The target is the immunity protein Imm1 from Pseudonocardiaceae.

Target sequence: MVELEAWYDEEQDEAVTVRTSAELDAVLDAVIAWDGRIVVHLKPARPADTNTRRKTLDVGVHGNTGQGALVYTSPDGRWFSRATSGSDANADGRILYYYMNSDTEYPADSEIPLDVVRRAAHEYLTTGGQRPTAATWQTPPAWYPTAG

Starting binder sequence: RRLEKGSPEMRKFIRFVARVIVFKILFYGPKNIDAAIDKYLEDYKLDAEEQAEVRALVYEFLAQ

Co-folded model of the target and the binder:
């Protein structure tokens, strides 16, 4: 049984354990109801090794617009979701998503429909931490601190 | 707002700050971990002993 830790509420003392898609949806729905662009940080609860432990999915949600954004991180790299029909005018744009009230910078063209975000999060759960194929991915933009 | 030094609430806050800093380290991938911790600690009103506790927890969490 695949098991995740979910971190998203600044009042948490312990991770919220997620074992099923229904439990994952309960977390996502709770955060979607909040105001703002909020990050749910997902990671394996019982990783088999260090590489698996370092495979995380950040699930950004913005319920007011029906959009969100994703960041997949692993030992091999970091990827942001990519809008499939975005505007070229947003290539240098940035948007803030908040983890525990702490801002993080996302490419403006990383925002995708919430139903895609949800499917990707479910896939991350069911595959035990693999990068979801439900989303299209991009490498970090040039302004990102470690791009280059 | 100021928490009582050494209280259960302050211990929870120290762990919370460590988790946020670990998240930002993983999110941004800084080359110099100590410098990143110093930078991220600027967002919080902690004394030197509390900052040292956060730093120790950050390294503990990163090693897990």
């Amino acid at each position: 049984m695949v098991e995740l830790e979910a971190w998203y509420d600044e009042e948490q003392d312990e991770a919220v354990t997620v074992r099923t898609s229904a439990e994952l949806d309960a977390v996502l729905d709770a955060v979607i109801a909040w105001d703002g662009r909020i990050v749910v940080h997902l990671k394996p609860a019982r990783p088999a090794d260090t590489n698996t432990r370092r495979k995380t999915l950040d699930v950004g949600v913005h319920g007011n617009t029906g959009q969100g954004a994703l960041v997949y991180t692993s030992p091999d790299g970091r990827w942001f979701s990519r809008a499939t029909s975005g505007s070229d005018a947003n290539a240098d744009g940035r948007i803030l998503y908040y983890y525990m009230n702490s801002d993080t910078e996302y490419p403006a063209d990383s925002e995708i429909p919430l139903d895609v975000v949800r499917r990707a999060a479910h896939e991350y759960l069911t595959t035990g931490g693999q990068r979801p194929t439900a989303a299209t991915w991009q490498t970090p933009p040039a302004w990102y601190p470690t791009a280059g | 707002r100021r928490l009582e030094k050494g209280s259960p609430e302050m211990r929870k806050f120290i762990r919370f700050v460590a988790r946020v800093i670990v998240f930002k380290i993983l999110f941004y991938g800084p080359k110099n971990i100590d410098a990143a911790i110093d930078k991220y600690l600027e967002d919080y009103k902690l004394d030197a002993e509390e900052q040292a506790e956060v730093r120790a927890l950050v390294y503990e969490f990163l090693a897990q």

All structures and binding outcomes here are predictions drawn from modeled interfaces, and none has been measured.

## Step 1: F23T and P30H

In the starting design, the first reference, binder Phe23 in helix 1 packs against target Val39, His41, Asp58 and Tyr99, while loop residue Pro30 grazes target Thr146. For binding to the target, F23T with P30H is predicted to be very harmful. The variant has no reliable bound pose. Threonine is probably too small to fill the phenyl ring's place, though the loop edit may contribute.

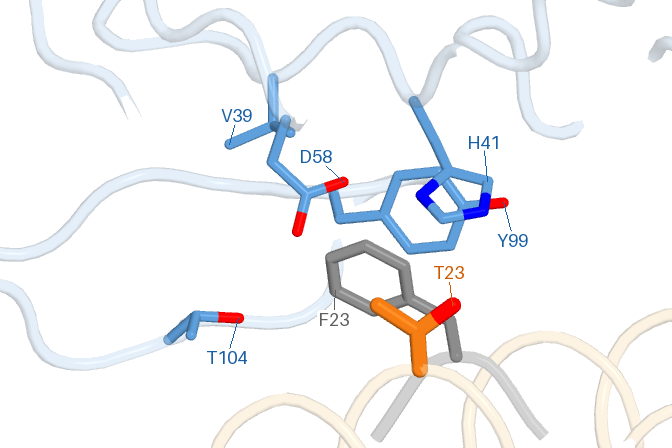
F23T near target Val39, His41, Asp58 and Tyr99, with the old side chain gray, the new one orange and target residues blue. Here and below, any dashes link polar atoms that lie close in one sampled model; the text counts only contacts that most of the models share.

## Step 2: L26I and F27L

Late in helix 1, binder Leu26 and Phe27 both make backbone hydrogen bonds to target Arg78. Phe27 also contacts target Val71, Phe80, Thr104, Tyr106 and Tyr144. The L26I/F27L variant is expected to gain affinity, and it becomes the reference.

Ile26 adds packing on target His41 and Thr73. Leu27 keeps Val71, Thr104 and Tyr144 but gives up Phe80, Tyr106 and a backbone hydrogen bond to Tyr144. The Arg78 bonds persist, while binder Val20 leaves target Met100 and binder Lys24 leaves target Asp103. Branched isoleucine may fit more snugly, but neither edit can be credited alone.

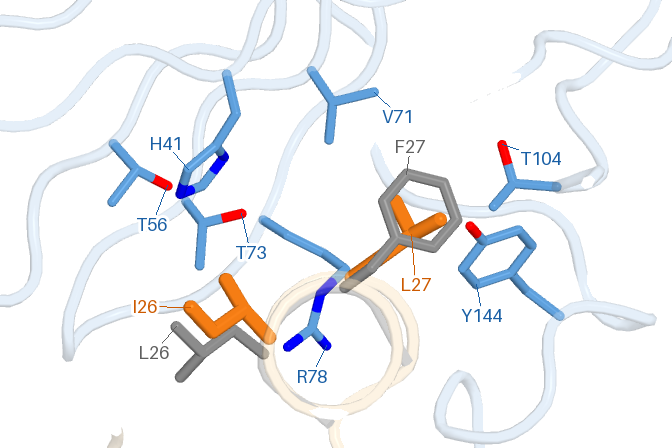
L26I and F27L among target His41, Val71, Thr73, Arg78, Thr104 and Tyr144.

## Step 3: F23E and L27W

Binder Phe23 lies against target Val39, His41, Asp58, Tyr99 and Thr104, and Leu27 against target Val71, Thr104 and Tyr144. The predicted verdict on F23E with L27W is sharply reduced binding. No convincing complex emerges. Glutamate would bring negative charge into a partly nonpolar site beside Asp58, and tryptophan may crowd the neighboring site.

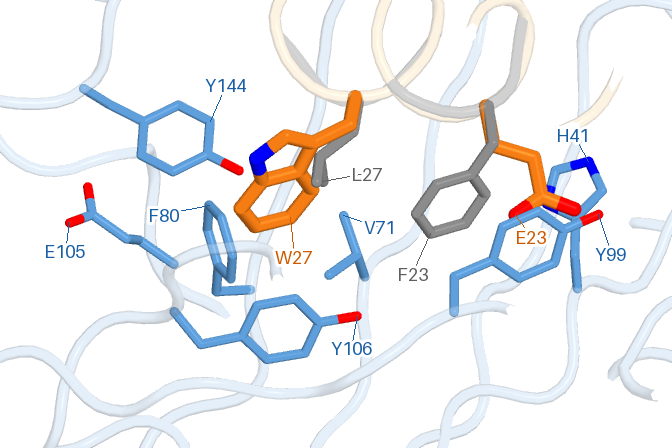
F23E and L27W, laid onto the reference pose, near target His41, Val71, Phe80, Tyr99 and Tyr144.

## Step 4: F23E and G29A

Binder Phe23 covers the same patch around target His41 and Tyr99, and loop residue Gly29 lightly touches target Arg78 and Thr146. F23E with G29A is predicted to do severe harm to binding. The pose is again uncertain. Glu23 is common to this step and the previous one, making it the likelier cause, although alanine could also restrict the turn after helix 1.

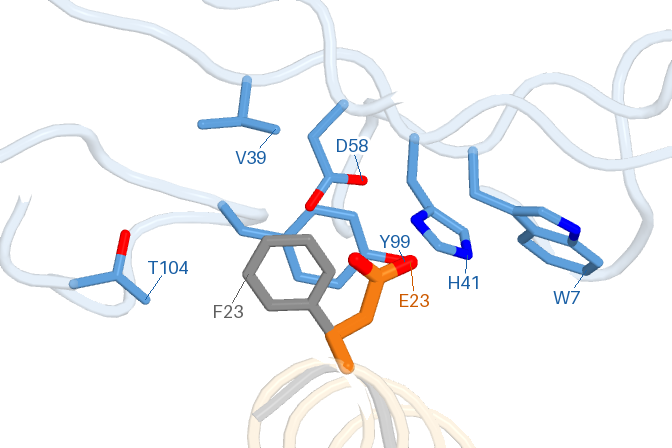
F23E, laid onto the reference pose, near target Val39, His41, Asp58 and Tyr99.

## Step 5: Y28L and P30L

Binder Tyr28, at the end of helix 1, packs on target Tyr144 and Pro145 and makes a backbone hydrogen bond to Thr146, which binder Pro30 just brushes. The Y28L/P30L variant is expected to lose much of its affinity.

Leu28 keeps the packing without the hydrogen bond, and Leu30 finds no stable contact. New contacts from binder Lys24, Leu27 and Lys31 do not compensate. The aromatic ring and rigid proline may help hold this corner against the target's C-terminal loop.

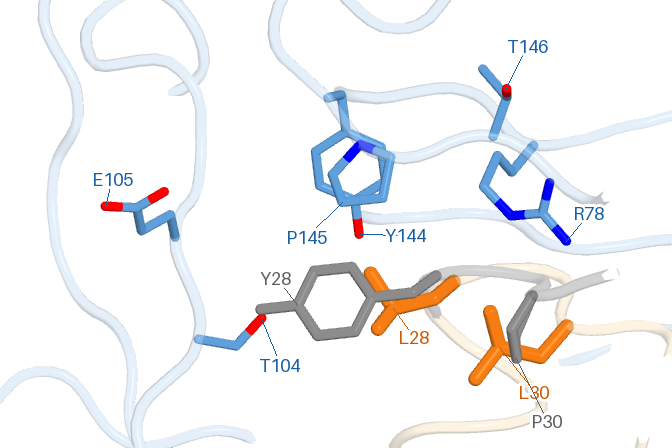
Y28L and P30L beside target Tyr144, Pro145 and Thr146.

## Step 6: L27E and G29Q

Binder Leu27 rests on target Val71, Thr104 and Tyr144, and Gly29 skims target Arg78 and Thr146. The computed verdict on L27E with G29Q is greatly reduced binding.

Glu27 hydrogen-bonds to Thr104 and Tyr144 but no longer packs on Val71 or Thr104. Gln29 makes only glancing contacts, and binder Ile26 loses target Thr73. The new bonds probably cannot repay the cost of stripping water from a carboxylate, and replacing glycine may add strain.

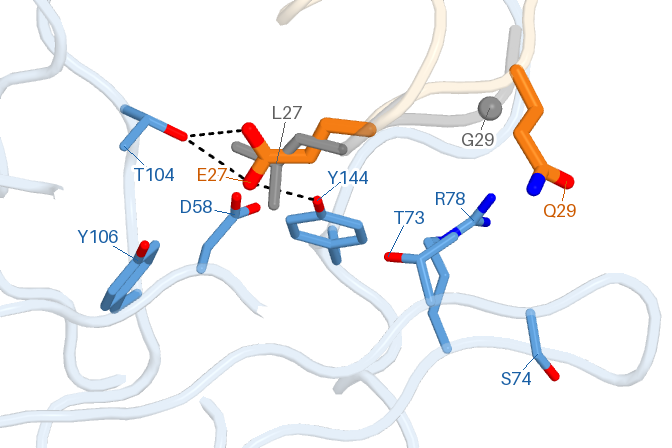
L27E and G29Q near target Thr73, Arg78, Thr104 and Tyr144.

## Step 7: F16Q and I26L

Binder Phe16, midway along helix 1, packs on target Glu10 and Met100. Ile26 packs on target His41 and Thr73 and bonds to Arg78 through its backbone. For predicted binding, F16Q with I26L is essentially inconsequential, and the reference stays.

Both new residues touch the target only lightly, and binder Leu62 loses its backbone bond to target Arg53. Meanwhile, binder Val20 gains packing on target Ser102, and binder Lys31 on target Ala147. These gains may offset the losses.

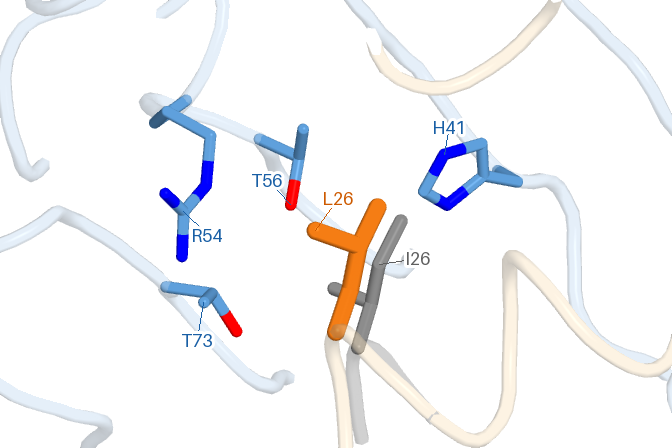
I26L beside target His41, Arg54, Thr56 and Thr73.

## Step 8: L3Y and F16Y

Binder Leu3, in the N-terminal loop, has no lasting target contact, while Phe16 lies on target Glu10 and Met100. The L3Y/F16Y variant is predicted to gain affinity, and both edits enter the reference.

Tyr16 preserves the ring's packing and adds a hydrogen bond to the Met100 backbone. Tyr3 remains off the interface. The added hydroxyl at position 16 is the most plausible benefit, though an indirect effect of L3Y is possible.

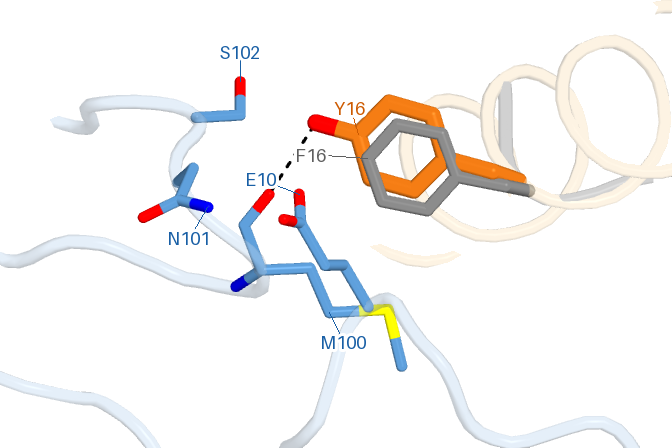
F16Y near target Glu10, Met100, Asn101 and Ser102.

## Step 9: K12D and R19I

In helix 1, binder Lys12 packs on target Glu11, forms a salt bridge with it and hydrogen-bonds to its backbone. Binder Arg19 lies against target Trp7. The modeled verdict on K12D with R19I is much weaker binding. The variant cannot be placed on the target with confidence. The edits remove positive charge facing an acidic loop, and Asp12 would likely repel target Glu11 and Asp13.

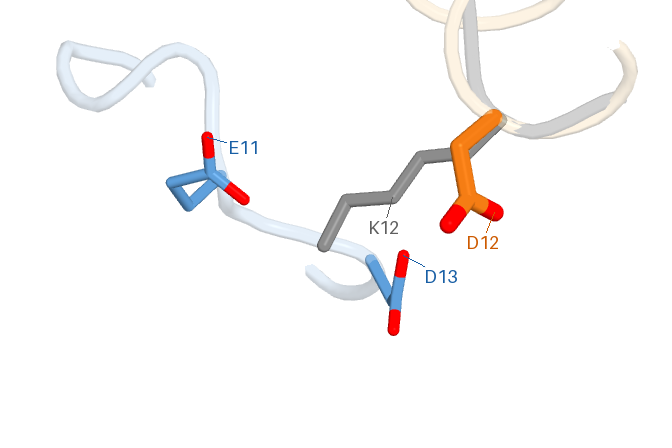
K12D, laid onto the reference pose, beside target Glu11 and Asp13.

## Step 10: F23L and Y28N

Binder Phe23 spans target Val39, His41, Asp58 and Tyr99, and Tyr28 packs on target Tyr144 and Pro145. For binding, F23L with Y28N is predicted to be harmful.

Leu23 retains only His41 and Tyr99, and Asn28 hardly reaches the target. Binder Lys24 loses its bond to target Ser102 and binder Leu27 its packing on Tyr144, although binder Gln64 gains a backbone bond to target Lys43. The smaller side chains appear to leave both sites underfilled.

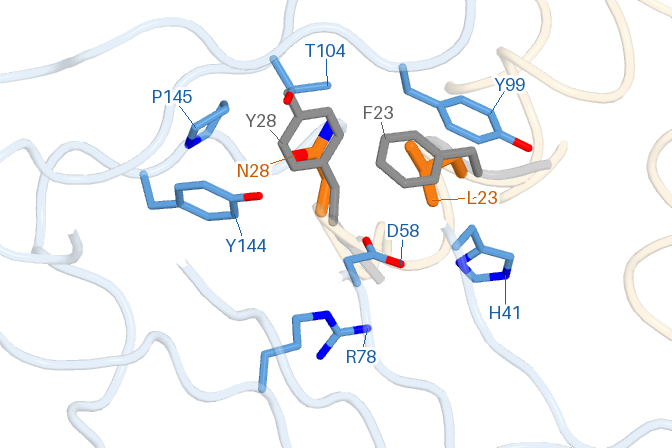
F23L and Y28N near target His41, Asp58, Tyr99, Tyr144 and Pro145.

## Step 11: K12I and I26V

Binder Lys12 pairs with target Glu11, while Ile26 packs on target Thr73 and makes its backbone bond to Arg78. The K12I/I26V variant is expected to lose affinity by a wide margin.

Val26 preserves both interactions, whereas Ile12 has no persistent contact. Loss of the lysine's charge and hydrogen bonding is therefore the likelier cause, consistent with step 9.

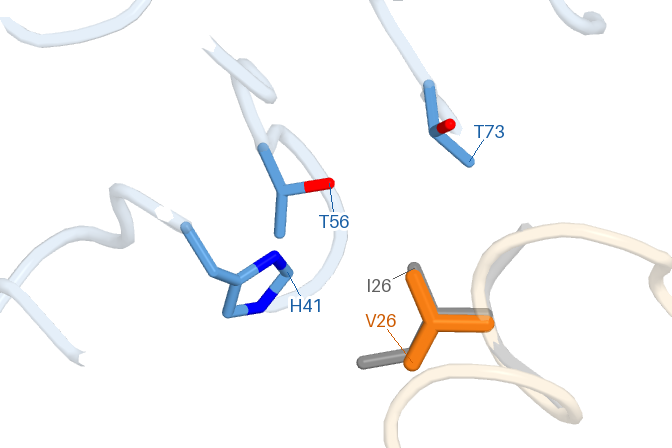
I26V beside target His41, Thr56 and Thr73.

## Step 12: R19F and I26F

Binder Arg19 packs on target Trp7, and Ile26 on target Thr73. The predicted verdict on R19F with I26F is strongly reduced binding.

Phe19 still meets Trp7, and Phe26 keeps the backbone bond to target Arg78 but loses Thr73. These modest changes do not fully explain the drop. Arginine's charge may matter near the acidic loop, or a phenyl ring may fit poorly at position 26.

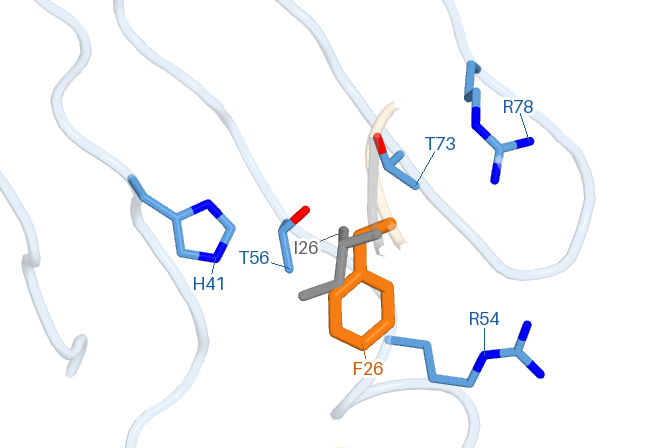
I26F near target His41, Arg54, Thr56, Thr73 and Arg78.

## Step 13: Y16F and V20I

Binder Tyr16 packs on target Glu10 and Met100 and hydrogen-bonds to the Met100 backbone. One helical turn along, Val20 touches target Ser102. Y16F with V20I is computed to harm binding.

Phe16 keeps the packing but lacks the hydrogen bond. Ile20 extends to target Tyr99 and Met100, while binder Lys12 loses its packing and hydrogen bond with target Glu11. The extra nonpolar contact seems not to replace the polar ones.

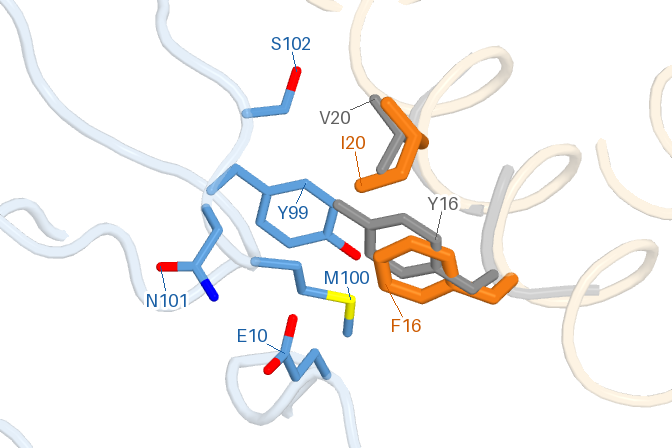
Y16F and V20I near target Glu10, Tyr99, Met100 and Ser102.

## Step 14: Y16F and L27F

Binder Tyr16 is hydrogen-bonded to the backbone of target Met100, and Leu27 packs on target Val71, Thr104 and Tyr144. The Y16F/L27F variant is predicted to lose affinity.

Phe27 regains target Phe80, Tyr106 and the backbone bond to Tyr144, and binder Lys24 and Tyr28 add bonds to the target backbone. However, the Met100 bond disappears, binder Lys12 again loosens from target Glu11, and binder Ile26 leaves target Thr73. The parallel with step 13 points toward the missing hydroxyl.

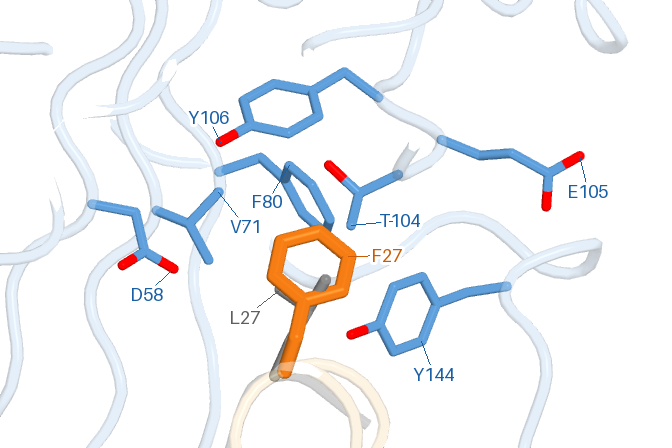
L27F among target Val71, Phe80, Thr104, Tyr106 and Tyr144.

## Step 15: L27F and A63E

Binder Leu27 occupies the site beside target Val71, and Ala63 in helix 3 makes a backbone hydrogen bond to target Arg53. The modeled verdict on L27F with A63E is roughly unchanged binding, so neither edit is carried forward.

Phe27 makes the same wider contacts as in step 14, while Glu63 only grazes Arg53. Binder Lys24 and Gln64 gain bonds to target Asp103 and Lys43, respectively. Unless the edits cancel, leucine and phenylalanine serve about equally at position 27, further implicating Y16F in step 14.

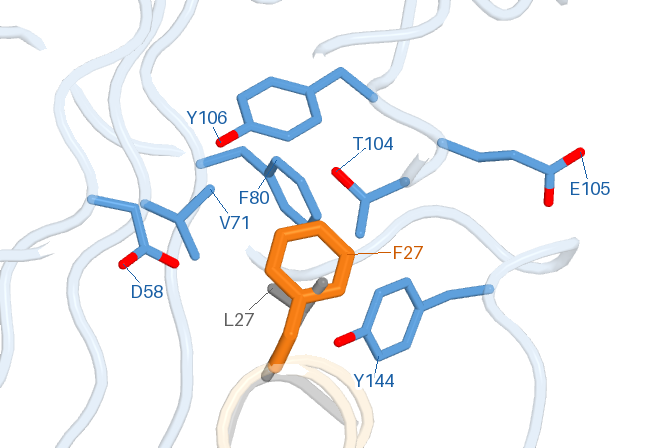
L27F with target Val71, Phe80, Thr104, Tyr106 and Tyr144.

## Step 16: F23M and Q64D

Binder Phe23 packs on target Val39, His41, Asp58 and Tyr99, while the C-terminal Gln64 brushes target Lys43 and Arg53. For binding to the target, F23M with Q64D is predicted to be detrimental.

Met23 keeps only Tyr99, and Asp64 forms no salt bridge with either basic neighbor. As with leucine, a nonpolar chain seems unable to match the ring's broad, flat surface.

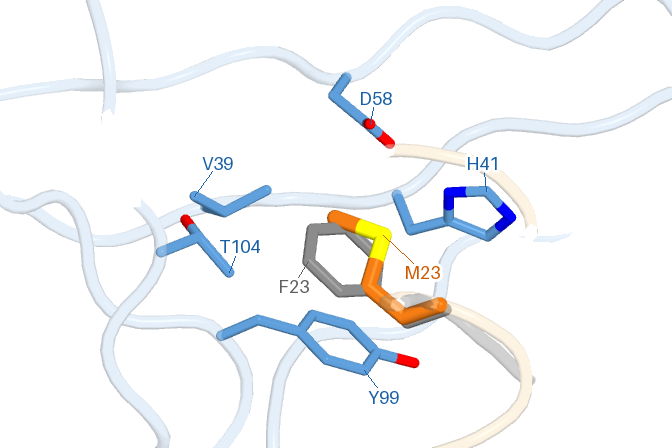
F23M near target Val39, His41, Asp58 and Tyr99.

## Step 17: L27K and Q64L

Binder Leu27 lies on target Val71, Thr104 and Tyr144, and Gln64 sits loosely by target Lys43 and Arg53. The L27K/Q64L variant is expected to suffer a large loss of affinity.

Lys27 gains a salt bridge to target Asp58 and a hydrogen bond to Tyr106 but leaves Val71, and Leu64 has no settled contact. Binder Arg19 approaches the like-charged Lys43, and bonds to target Ser102 and Arg53 vanish. Together with step 6, this suggests that burying either charge at position 27 is costly, even with polar partners available.

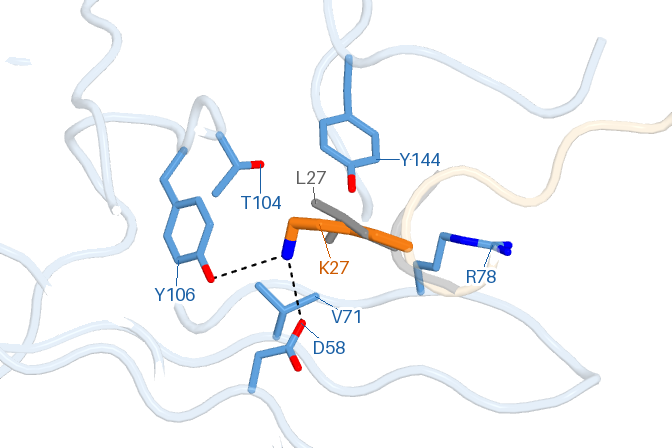
L27K near target Asp58, Val71, Thr104, Tyr106 and Tyr144.

## Step 18: Y40L and F61Y

Neither binder Tyr40 in helix 2 nor Phe61 in helix 3 has a consistent target contact. The predicted verdict on Y40L with F61Y is improved binding, and the variant becomes the reference.

Leu40 stays off the interface, and Tyr61 merely skims target Lys43. Elsewhere, binder Arg15 gains a salt bridge to target Asp13, and binder Lys24 a hydrogen bond to the target's Asp103 backbone. The edited residues' own contacts do not explain the gain, which may reflect a shift in how the binder's helices pack.

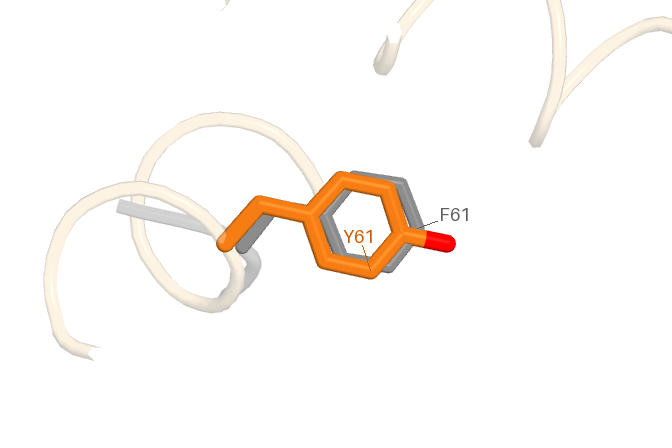
F61Y, with no target residue close enough to be drawn.

## Step 19: R15E and V20M

In helix 1, binder Arg15 forms a salt bridge with target Asp13, and Val20 packs on target Ser102. For binding to the target, R15E with V20M is predicted to be highly damaging.

Glu15 makes no lasting contact, and binder Lys12 abandons target Glu11 for Asp13. Met20 adds packing on target Tyr99 and Met100, much as Ile20 did. Charge reversal beside the acidic loop is the likely main cause, though extra bulk at position 20 may contribute.

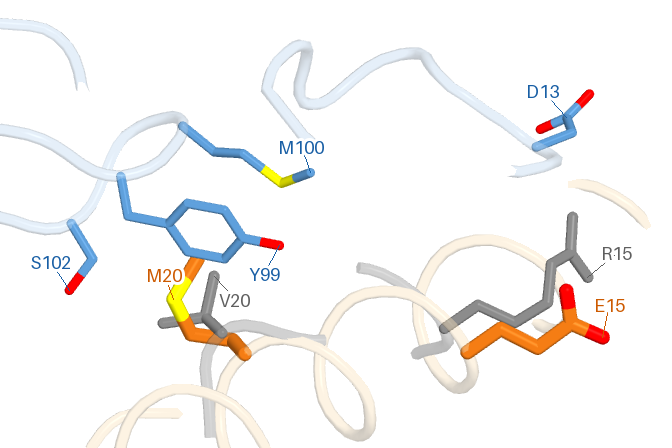
R15E and V20M near target Asp13, Tyr99, Met100 and Ser102.

## The final design and the target's preferences

The best design is the step 18 variant, carrying L3Y, F16Y, L26I, F27L, Y40L and F61Y. Its modeled interface is confident, and it is predicted to bind far better than the starting design.

Final binder sequence: RRYEKGSPEMRKFIRYVARVIVFKIILYGPKNIDAAIDKLLEDYKLDAEEQAEVRALVYEYLAQ

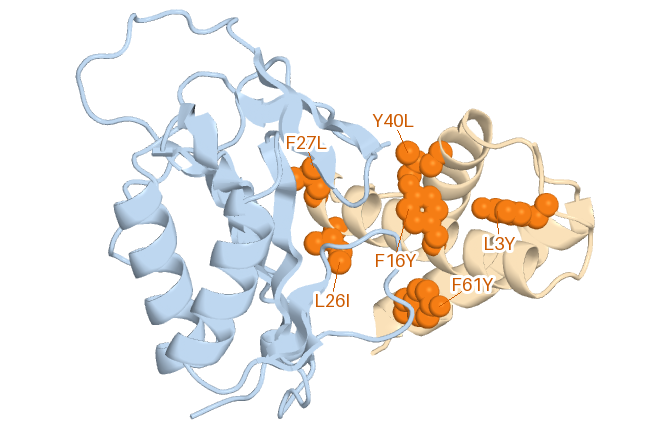
The final complex, with the target pale blue, the binder pale orange and side chains that differ from the start shown as orange spheres.

Binder helix 1 carries most of the interface, although edits were tested only in pairs, so single-position preferences are inferences. Toward its beginning, the predictions favor positive, polar side chains: Lys12 and Arg15 facing target Glu11 and Asp13, and Arg19 over target Trp7. They favor tyrosine at position 16, where it packs on target Met100 and bonds to that residue's backbone, and a compact valine at 20.

Further along, the predictions favor phenylalanine at 23, covering target Val39, His41, Asp58 and Tyr99, with Lys24 bonding to target Ser102 and Asp103. Position 26 suits a medium aliphatic residue such as isoleucine, and 27 suits leucine or phenylalanine, with both backbones bonding to target Arg78. Tyr28, Gly29 and Pro30 are best retained beside the target's C-terminal loop.

The predictions disfavor acidic residues at binder positions 12 and 15, nonpolar replacements at 12 and 19, smaller or charged residues at 23, and either charge at 27, even when it brings new hydrogen bonds or a salt bridge.